Q: The target is a nucleotidyltransferase from Bacillota, possibly just one domain of it: MSEAKLRQSVASLGRALGRLDEALREPDTNPLAIDGTIQRFEFAIELLWKTLKRVLEHEGIQTRTPREALREAYQAGW

The starting design is an antibody Fv: VH: EVQLVQSGAEVKKPGESLKISCKGSGYSFADYGISWVRQMPGKGLEWMGFIYLVLDFTNYAPSFQGQVTISADKSISTAYLQWSSLKASDTAMYYCARDVFIGFVRALDSWGQGTLVTVSS VL: DIQMTQSPSSLSASVGDRVTITCRASQSIDNYLAWYQQKPGKAPKLLIYAASSLQSGVPSRFSGSGSGTDFTLTISSLQPEDFATYYCQQSFDESLTFGQGTKVEIK

Folding the sequences together gives this model.
């Protein structure tokens, strides 16, 4: 809920996206590496919706699900 | 195929340090998380925290924050749980588990065999 | 912290019985729930993820249902190898939490 927590969440999201990009740039011909890239993708999505949730809570809006967080962000003009 | 092999049982005295290990194989270790779970004798499961190796990100359950350190060495596919000063109340079975996302939901899909830590004076 | 409360704490049942175990979350956790089986002296084993999805290699007599705060693990016809302790676990929050466990014993 704090501003420091919000900044940390945004920074972590940025790093997660960077790591996903690195995985997507690797030549990949084996299933284990593909599975690993999927993990990075799913983690980034989780962190995205948690970041939205924290921003909305800072604005006084509670959300409980990814769909709910996206809906509230859209309604707020983001 | 996915295997997590933990270090052997430990018998320690209060105040001693300890670092136990969890080695993963059969998957892309550095792209996943590793959780640590405590089970005190005759008790249930307690999540202690995890490390997500992609970000060097650790997160601890509140009751374990500052009590243990979770770390990893990606070059040897190994995660660690360590204490700087053991207490008798640290006597327990400690499991590592692969912390995964399956359809955007976390689960602990593969578990190590456990490391029994006994702390007694 | 999200608290997970299992019911019952223990039960006795016979081979062939239908067994139902419930898990209640202290707040809505959508479908962010997993079920684990643990036999004495063994590591836990993932049975169900995302409330209702069966993990690979788990017999179809196991099923999960529920969303929000109330969840159920069902064993349609109890087998001798199913006598174990069962745990639910939420993954909605950053801190995972387990229920206290339900011990299923032979009658």
């Amino acid at each position: 809920m704090s501003e420091a927590k919000l900044r940390q969440s945004v920074a972590s999201l940025g790093r997660a996206l960077g790591r996903l990009d690195e995985a997507l740039r690797e030549p990949d011909t084996n299933p284990l590496a593909i599975d690993g890239t999927i993990q990075r993708f799913e983690f980034a999505i989780e962190l995205l919706w948690k970041t939205l949730k924290r921003v909305l809570e800072h604005e006084g809006i509670q959300t409980r699900t990814p769909r709910e967080a996206l809906r509230e962000a859209y309604q707020a003009g983001w | 195929e996915v295997q997590l092999v933990q270090s052997g049982a430990e018998v320690k005295k209060p105040g001693e340090s300890l670092k136990i290990s969890c080695k993963g194989s059969g998957y892309s270790f550095a792209d996943y998380g590793i959780s640590w779970v405590r089970q005190m004798p005759g008790k249930g499961l307690e999540w202690m925290g995890f490390i997500y190796l992609v970000l060097d990100f650790t997160n601890y359950a509140p009751s374990f924050q500052g009590q243990v350190t979770i770390s990893a060495d990606k070059s040897i596919s190994t995660a660690y749980l360590q204490w700087s000063s053991l207490k008798a109340s640290d006597t327990a079975m400690y499991y590592c588990a692969r912390d995964v996302f399956i359809g955007f939901v976390r689960a602990l899909d593969s578990w190590g065999q456990g490391t029994l830590v006994t702390v007694s004076s | 912290d999200i608290q997970m409360t299992q019911s019952p704490s223990s039960l006795s049942a016979s081979v062939g019985d239908r067994v139902t175990i419930t898990c209640r979350a202290s707040q809505s956790i959508d479908n962010y729930l997993a079920w684990y089986q643990q036999k004495p002296g063994k590591a836990p084993k993932l049975l169900i993820y995302a409330a209702s999805s069966l993990q690979s290699g788990v017999p179809s007599r196991f099923s999960g249902s529920g969303s929000g705060t109330d969840f159920t693990l069902t064993i349609s016809s109890l087998q001798p190898e199913d006598f174990a302790t069962y745990y639910c676990q939420q993954s909605f929050d950053e801190s995972l939490t387990f229920g206290q466990g339900t011990k299923v014993e032979i009658k």

How does it sit?

A: Mostly against the target's helices. Every structure and outcome here is a model's prediction, plausible but untested. Numbering runs sequentially along each chain, with HC for heavy and LC for light.

HC F101 and F104, in CDR-H3, lie against the target stretch from F41 to E46. HC Y52 and L55, in CDR-H2, touch target F43, and HC D31 forms a salt bridge with target R40. In CDR-L3, LC F92 rests on target W49 and R64, while LC E94 pairs with target R54.

Q: The first trial makes HC S28T, V100E and F104M. Do they reduce affinity?

A: Yes, predicted affinity falls, so the start remains the incumbent. HC S28 and V100 only graze the target, whereas HC F104 covers target F41, E42 and I45. Trading that ring for a flexible methionine could cost packing, and the new glutamate could be unwelcome near target E42. The variant cannot be placed reliably, so both ideas are guesses.

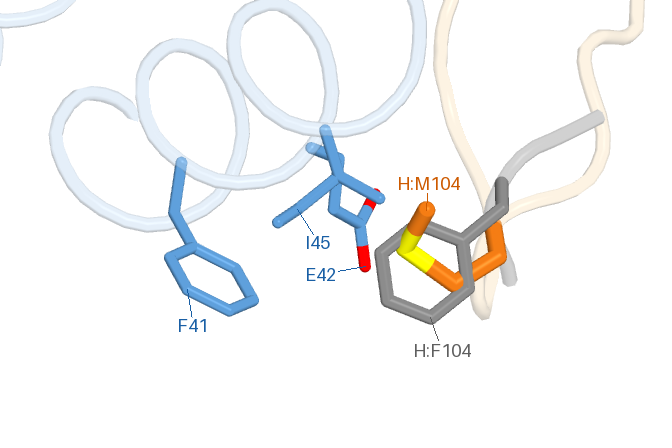
HC F104M beside target F41, E42 and I45, with the old side chain gray, the new one orange and target residues blue. Here and below, any dashes link polar atoms that lie close in one sampled model; only those that persist from model to model count as bonds in the text.

Q: True or false: HC G26L, D31S and F101I would favor binding.

A: False; they are predicted to disfavor it and are dropped. HC G26 is peripheral, but serine cannot replace the salt bridge from HC D31 to target R40, and isoleucine lacks the broad face that HC F101 lays on target E42, F43 and E46. Either loss could matter, though again there is no trustworthy pose to inspect.

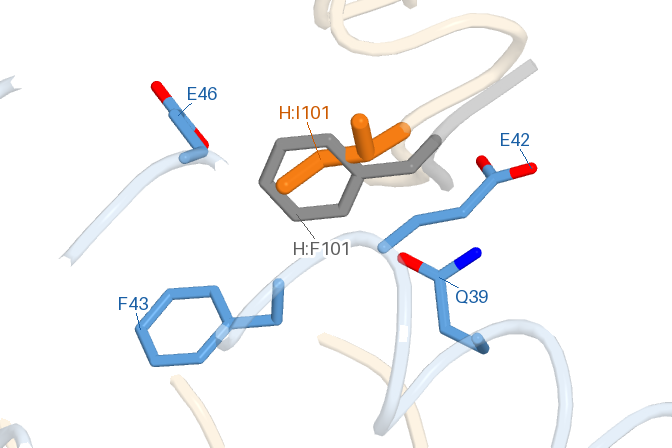
HC F101I with target Q39, E42, F43 and E46.

Q: If we introduce HC F57E, should we expect improvement?

A: Yes, improvement is expected, and this becomes the incumbent. The phenylalanine in CDR-H2 has no stable partner. Glutamate hydrogen-bonds to target S12 and forms a salt bridge with target R15, so the gain probably comes from giving an idle position polar partners.

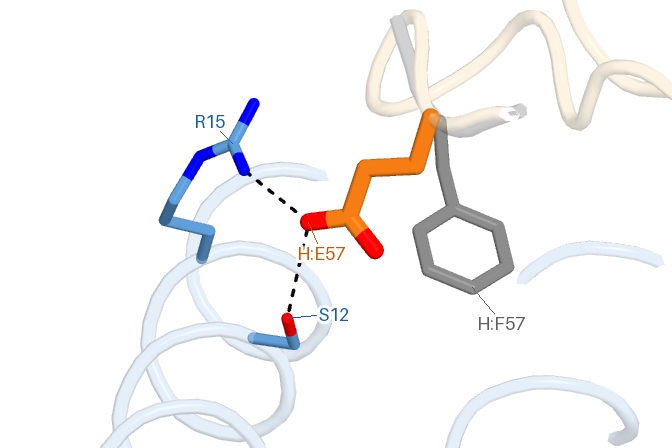
HC F57E with target S12 and R15.

Q: Do HC V100K, LC F92L and LC E94W improve complementarity?

A: Yes, modelled binding improves, and all three carry forward. LC W94 gives up the salt bridge to target R54 but spreads across target F43, E46, L47 and K50. A large ring suits those hydrophobic side chains and the carbon stems of the charged ones. LC L92 keeps target W49 and the backbone hydrogen bond to target K50, while leaving target R64. HC 100 still only brushes target Q39.

Nearby, LC D30 gains a salt bridge with target R67, and LC Y32 meets target P66. The tryptophan is the likeliest contributor, but it is not tested alone.

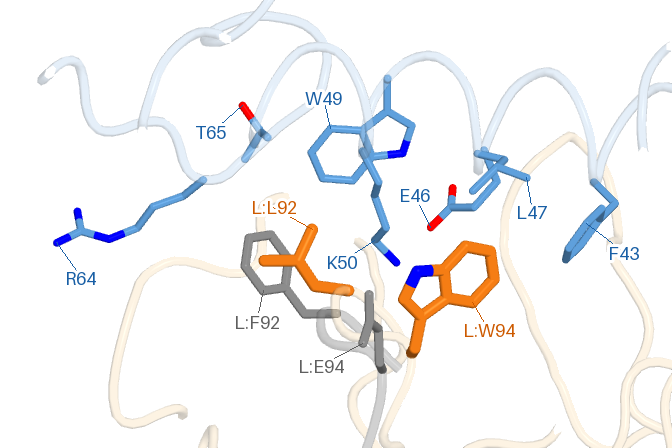
LC F92L and E94W with target F43, E46, L47, W49, K50 and R64.

Q: Do HC Y32R, HC Y52I and LC Y32V leave binding unchanged?

A: No, predicted binding goes down, and the incumbent stays. HC R32 adds a salt bridge with target D35, and HC I52 still touches target F43, but the shorter LC V32 loses target P66. The unedited HC F104 also shifts toward target W49, losing its packing on target F41 and E42 and its backbone bond to E42. That disturbance may outweigh the new charge pair.

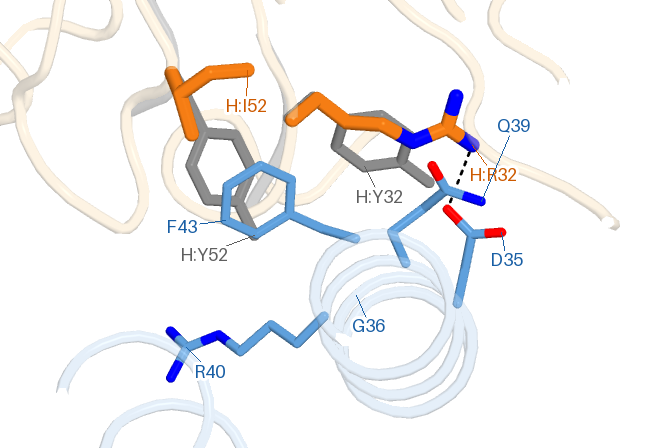
HC Y32R and Y52I with target D35, Q39 and F43.

Q: How does LC D93S change affinity?

A: It probably leaves it unchanged, and is not kept. Aspartate and serine both only skim target K50, so the charge at this CDR-L3 position seems to contribute little.

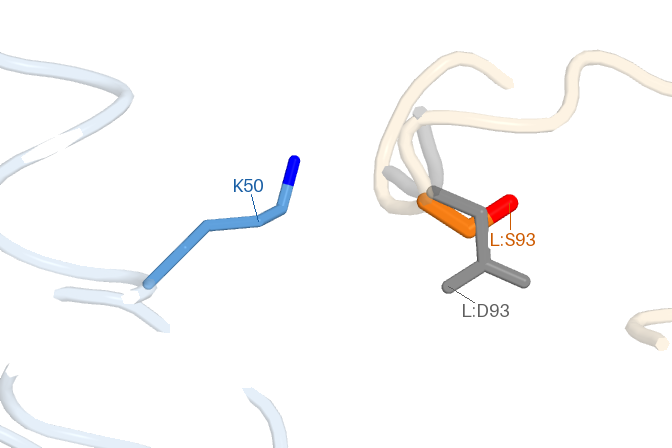
LC D93S with target K50.

Q: Does HC G103E reduce affinity?

A: No, computed affinity is about level, and glycine stays. Its backbone hydrogen bond to target E42 disappears, and the glutamate makes little contact there. HC L55 gains a backbone bond to target R15, which might compensate.

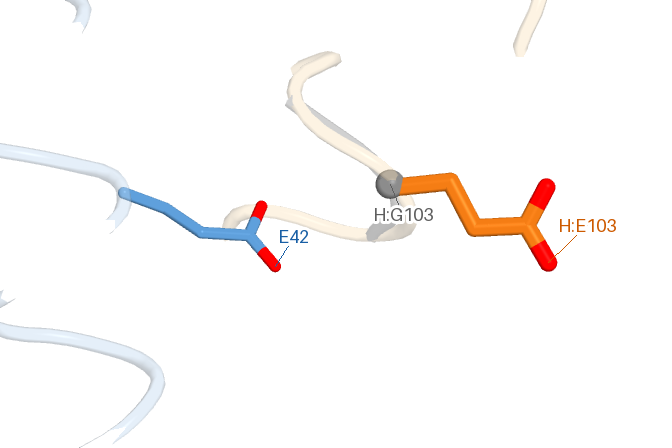
HC G103E with target E42.

Q: True or false: HC S28F, HC I102Y and LC S28E would favor binding.

A: False; predicted binding is essentially unaffected, so none is adopted. HC F28, in CDR-H1, packs against target L32 and A33, which serine hardly reaches. HC Y102 and LC E28 only graze target E42 and T65, respectively. Extra contact at the rim apparently adds little.

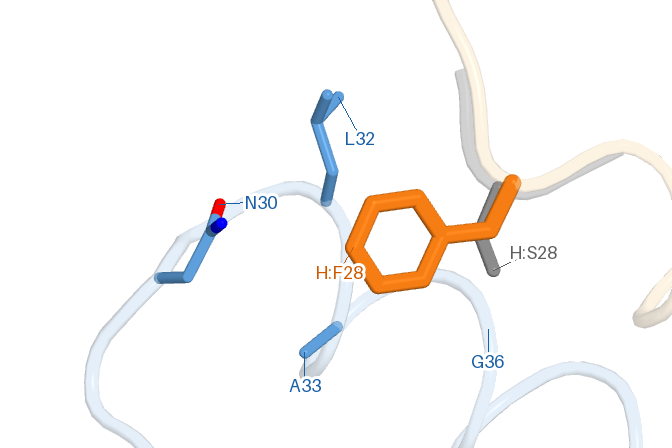
HC S28F with target N30, L32, A33 and G36.

Q: With HC Y52N and LC Y32R, should we expect improvement?

A: Yes, improvement is expected, giving a new incumbent. LC 32, in CDR-L1, trades packing on target P66 for a salt bridge with target E46, an acid that arginine has the length and charge to engage. HC N52 still touches target F43, and HC L55 gains the backbone bond to target R15. The salt bridge is a plausible cause, though the edits arrive together.

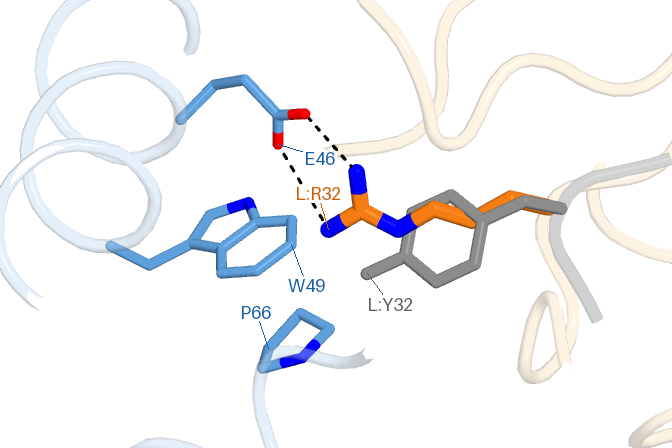
LC Y32R with target E46, W49 and P66.

Q: Do HC N52F and LC S28N improve complementarity?

A: No, modelled binding is about the same, and the incumbent holds. Phenylalanine touches target F43 just as asparagine does, and LC N28 settles closer against target T65. HC 52 seems to accept either a ring or a small polar group, which hints that LC R32 matters more in the previous trial.

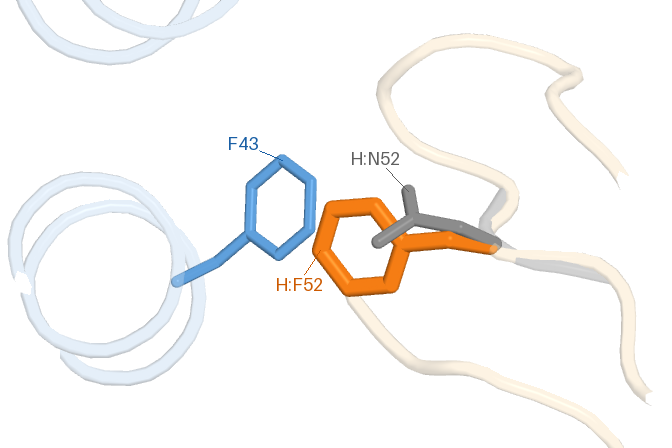
HC N52F with target F43.

Q: Do HC G26D and I102L leave binding unchanged?

A: Yes, it is predicted to stay much the same, and neither is kept. Before and after, HC 26 only brushes target L32 and HC 102 only brushes target E42, so their chemistry probably has little to act on.

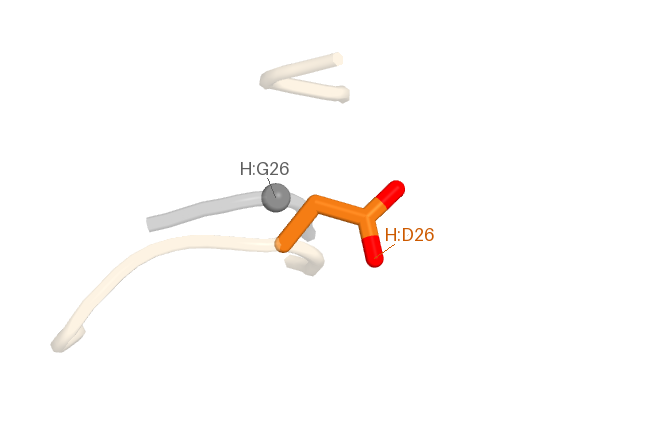
HC G26D, with no target residue near enough to be drawn.

Q: How do HC S28Y, K100N and F101T change affinity?

A: They probably lower it sharply, and are discarded. HC Y28 hydrogen-bonds to target N30 and packs against target L32 and A33, while HC N100 remains marginal. HC T101 adds a hydrogen bond to target Q39 and still touches target E42 and F43, but loses target E46, as does LC W94. Despite the added polar bonds, a small threonine probably cannot fill the ring's place at the center. Both trials that replace HC F101 fare worse, although neither isolates it.

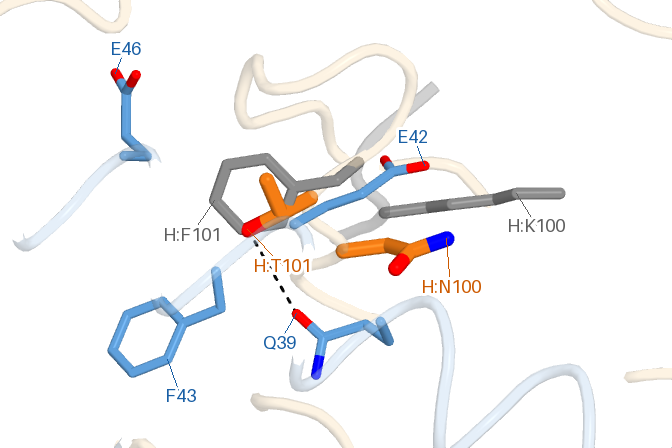
HC F101T and K100N with target Q39, E42, F43 and E46.

Q: Do HC V54I, L55I and E57F reduce affinity?

A: No, they raise predicted affinity and enter the incumbent. HC I54 keeps target R19 and R40, and its extra carbon now reaches target F43. HC I55 preserves the leucine's contacts with target S12, R15, A16 and F43. The restored HC F57 gives up the bonds to target S12 and R15 but, unlike at the start, packs against target F43. A like-charge approach between HC K74 and target R19 also disappears.

A hydrophobic cluster around target F43 may explain the gain. Glutamate helps earlier, so the best choice at HC 57 seems to depend on its neighbors.

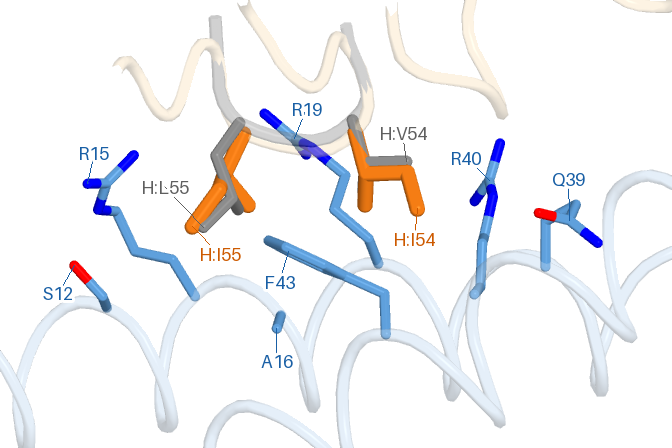
HC L55I and V54I with target S12, R15, A16, R19, R40 and F43.

Q: True or false: HC Y27H and F104L would favor binding.

A: False; computed binding hardly moves, and both are left out. HC 27 only skims target L32 either way. HC L104 loses target F41 but keeps target E42 and I45, including the backbone bond to E42. An aromatic ring therefore seems optional here.

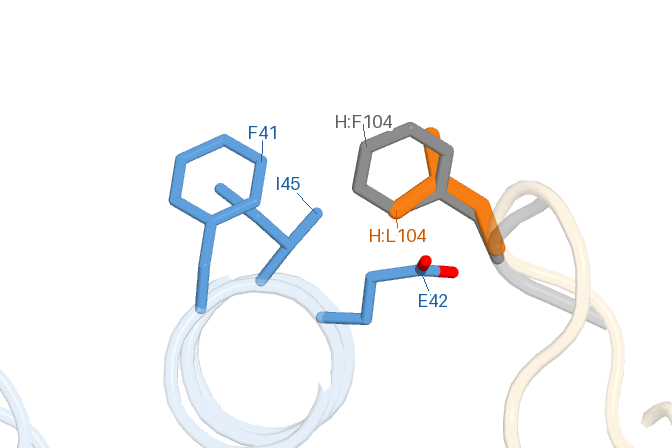
HC F104L with target F41, E42 and I45.

Q: If we introduce HC S28N, should we expect improvement?

A: No, expect no meaningful change, so serine stays. Asparagine lies more closely against target L32, but as with phenylalanine here, added rim contact brings no evident benefit.

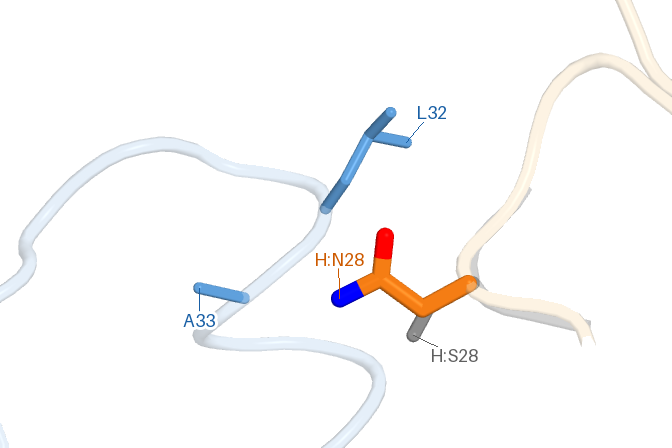
HC S28N with target L32 and A33.

Q: Which design is best overall?

A: The incumbent, which carries HC Y52N, V54I, L55I and V100K with LC Y32R, F92L and E94W. It is predicted to bind far better than the start, with moderate confidence in its interface: VH: EVQLVQSGAEVKKPGESLKISCKGSGYSFADYGISWVRQMPGKGLEWMGFINLIIDFTNYAPSFQGQVTISADKSISTAYLQWSSLKASDTAMYYCARDKFIGFVRALDSWGQGTLVTVSS VL: DIQMTQSPSSLSASVGDRVTITCRASQSIDNRLAWYQQKPGKAPKLLIYAASSLQSGVPSRFSGSGSGTDFTLTISSLQPEDFATYYCQQSLDWSLTFGQGTKVEIK

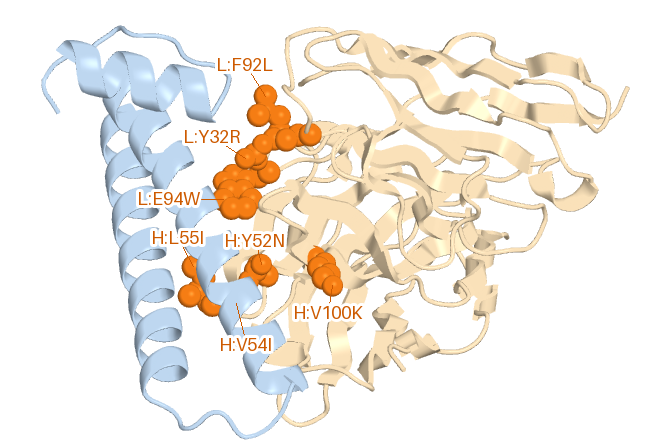
The whole final complex, with the target pale blue, the binder pale orange and side chains that differ from the start as orange spheres.

Q: What does this target want from a binder?

A: The predictions favor hydrophobic cover around target F43, from phenylalanine at HC 101, tryptophan at LC 94, isoleucines at HC 54 and 55 and, alongside those, phenylalanine at HC 57. They favor phenylalanine or leucine at HC 104 against target I45, and leucine at LC 92 against target W49. Charges fit where they have a partner: aspartate at HC 31 for target R40, and arginine at LC 32 for target E46, despite nearby target K50. Much of this evidence comes from grouped edits.

They argue against shrinking HC F101 or displacing HC F104, even when new polar bonds appear. They offer little reward for edits at HC 26 to 28, HC 102, LC 28 or LC 93.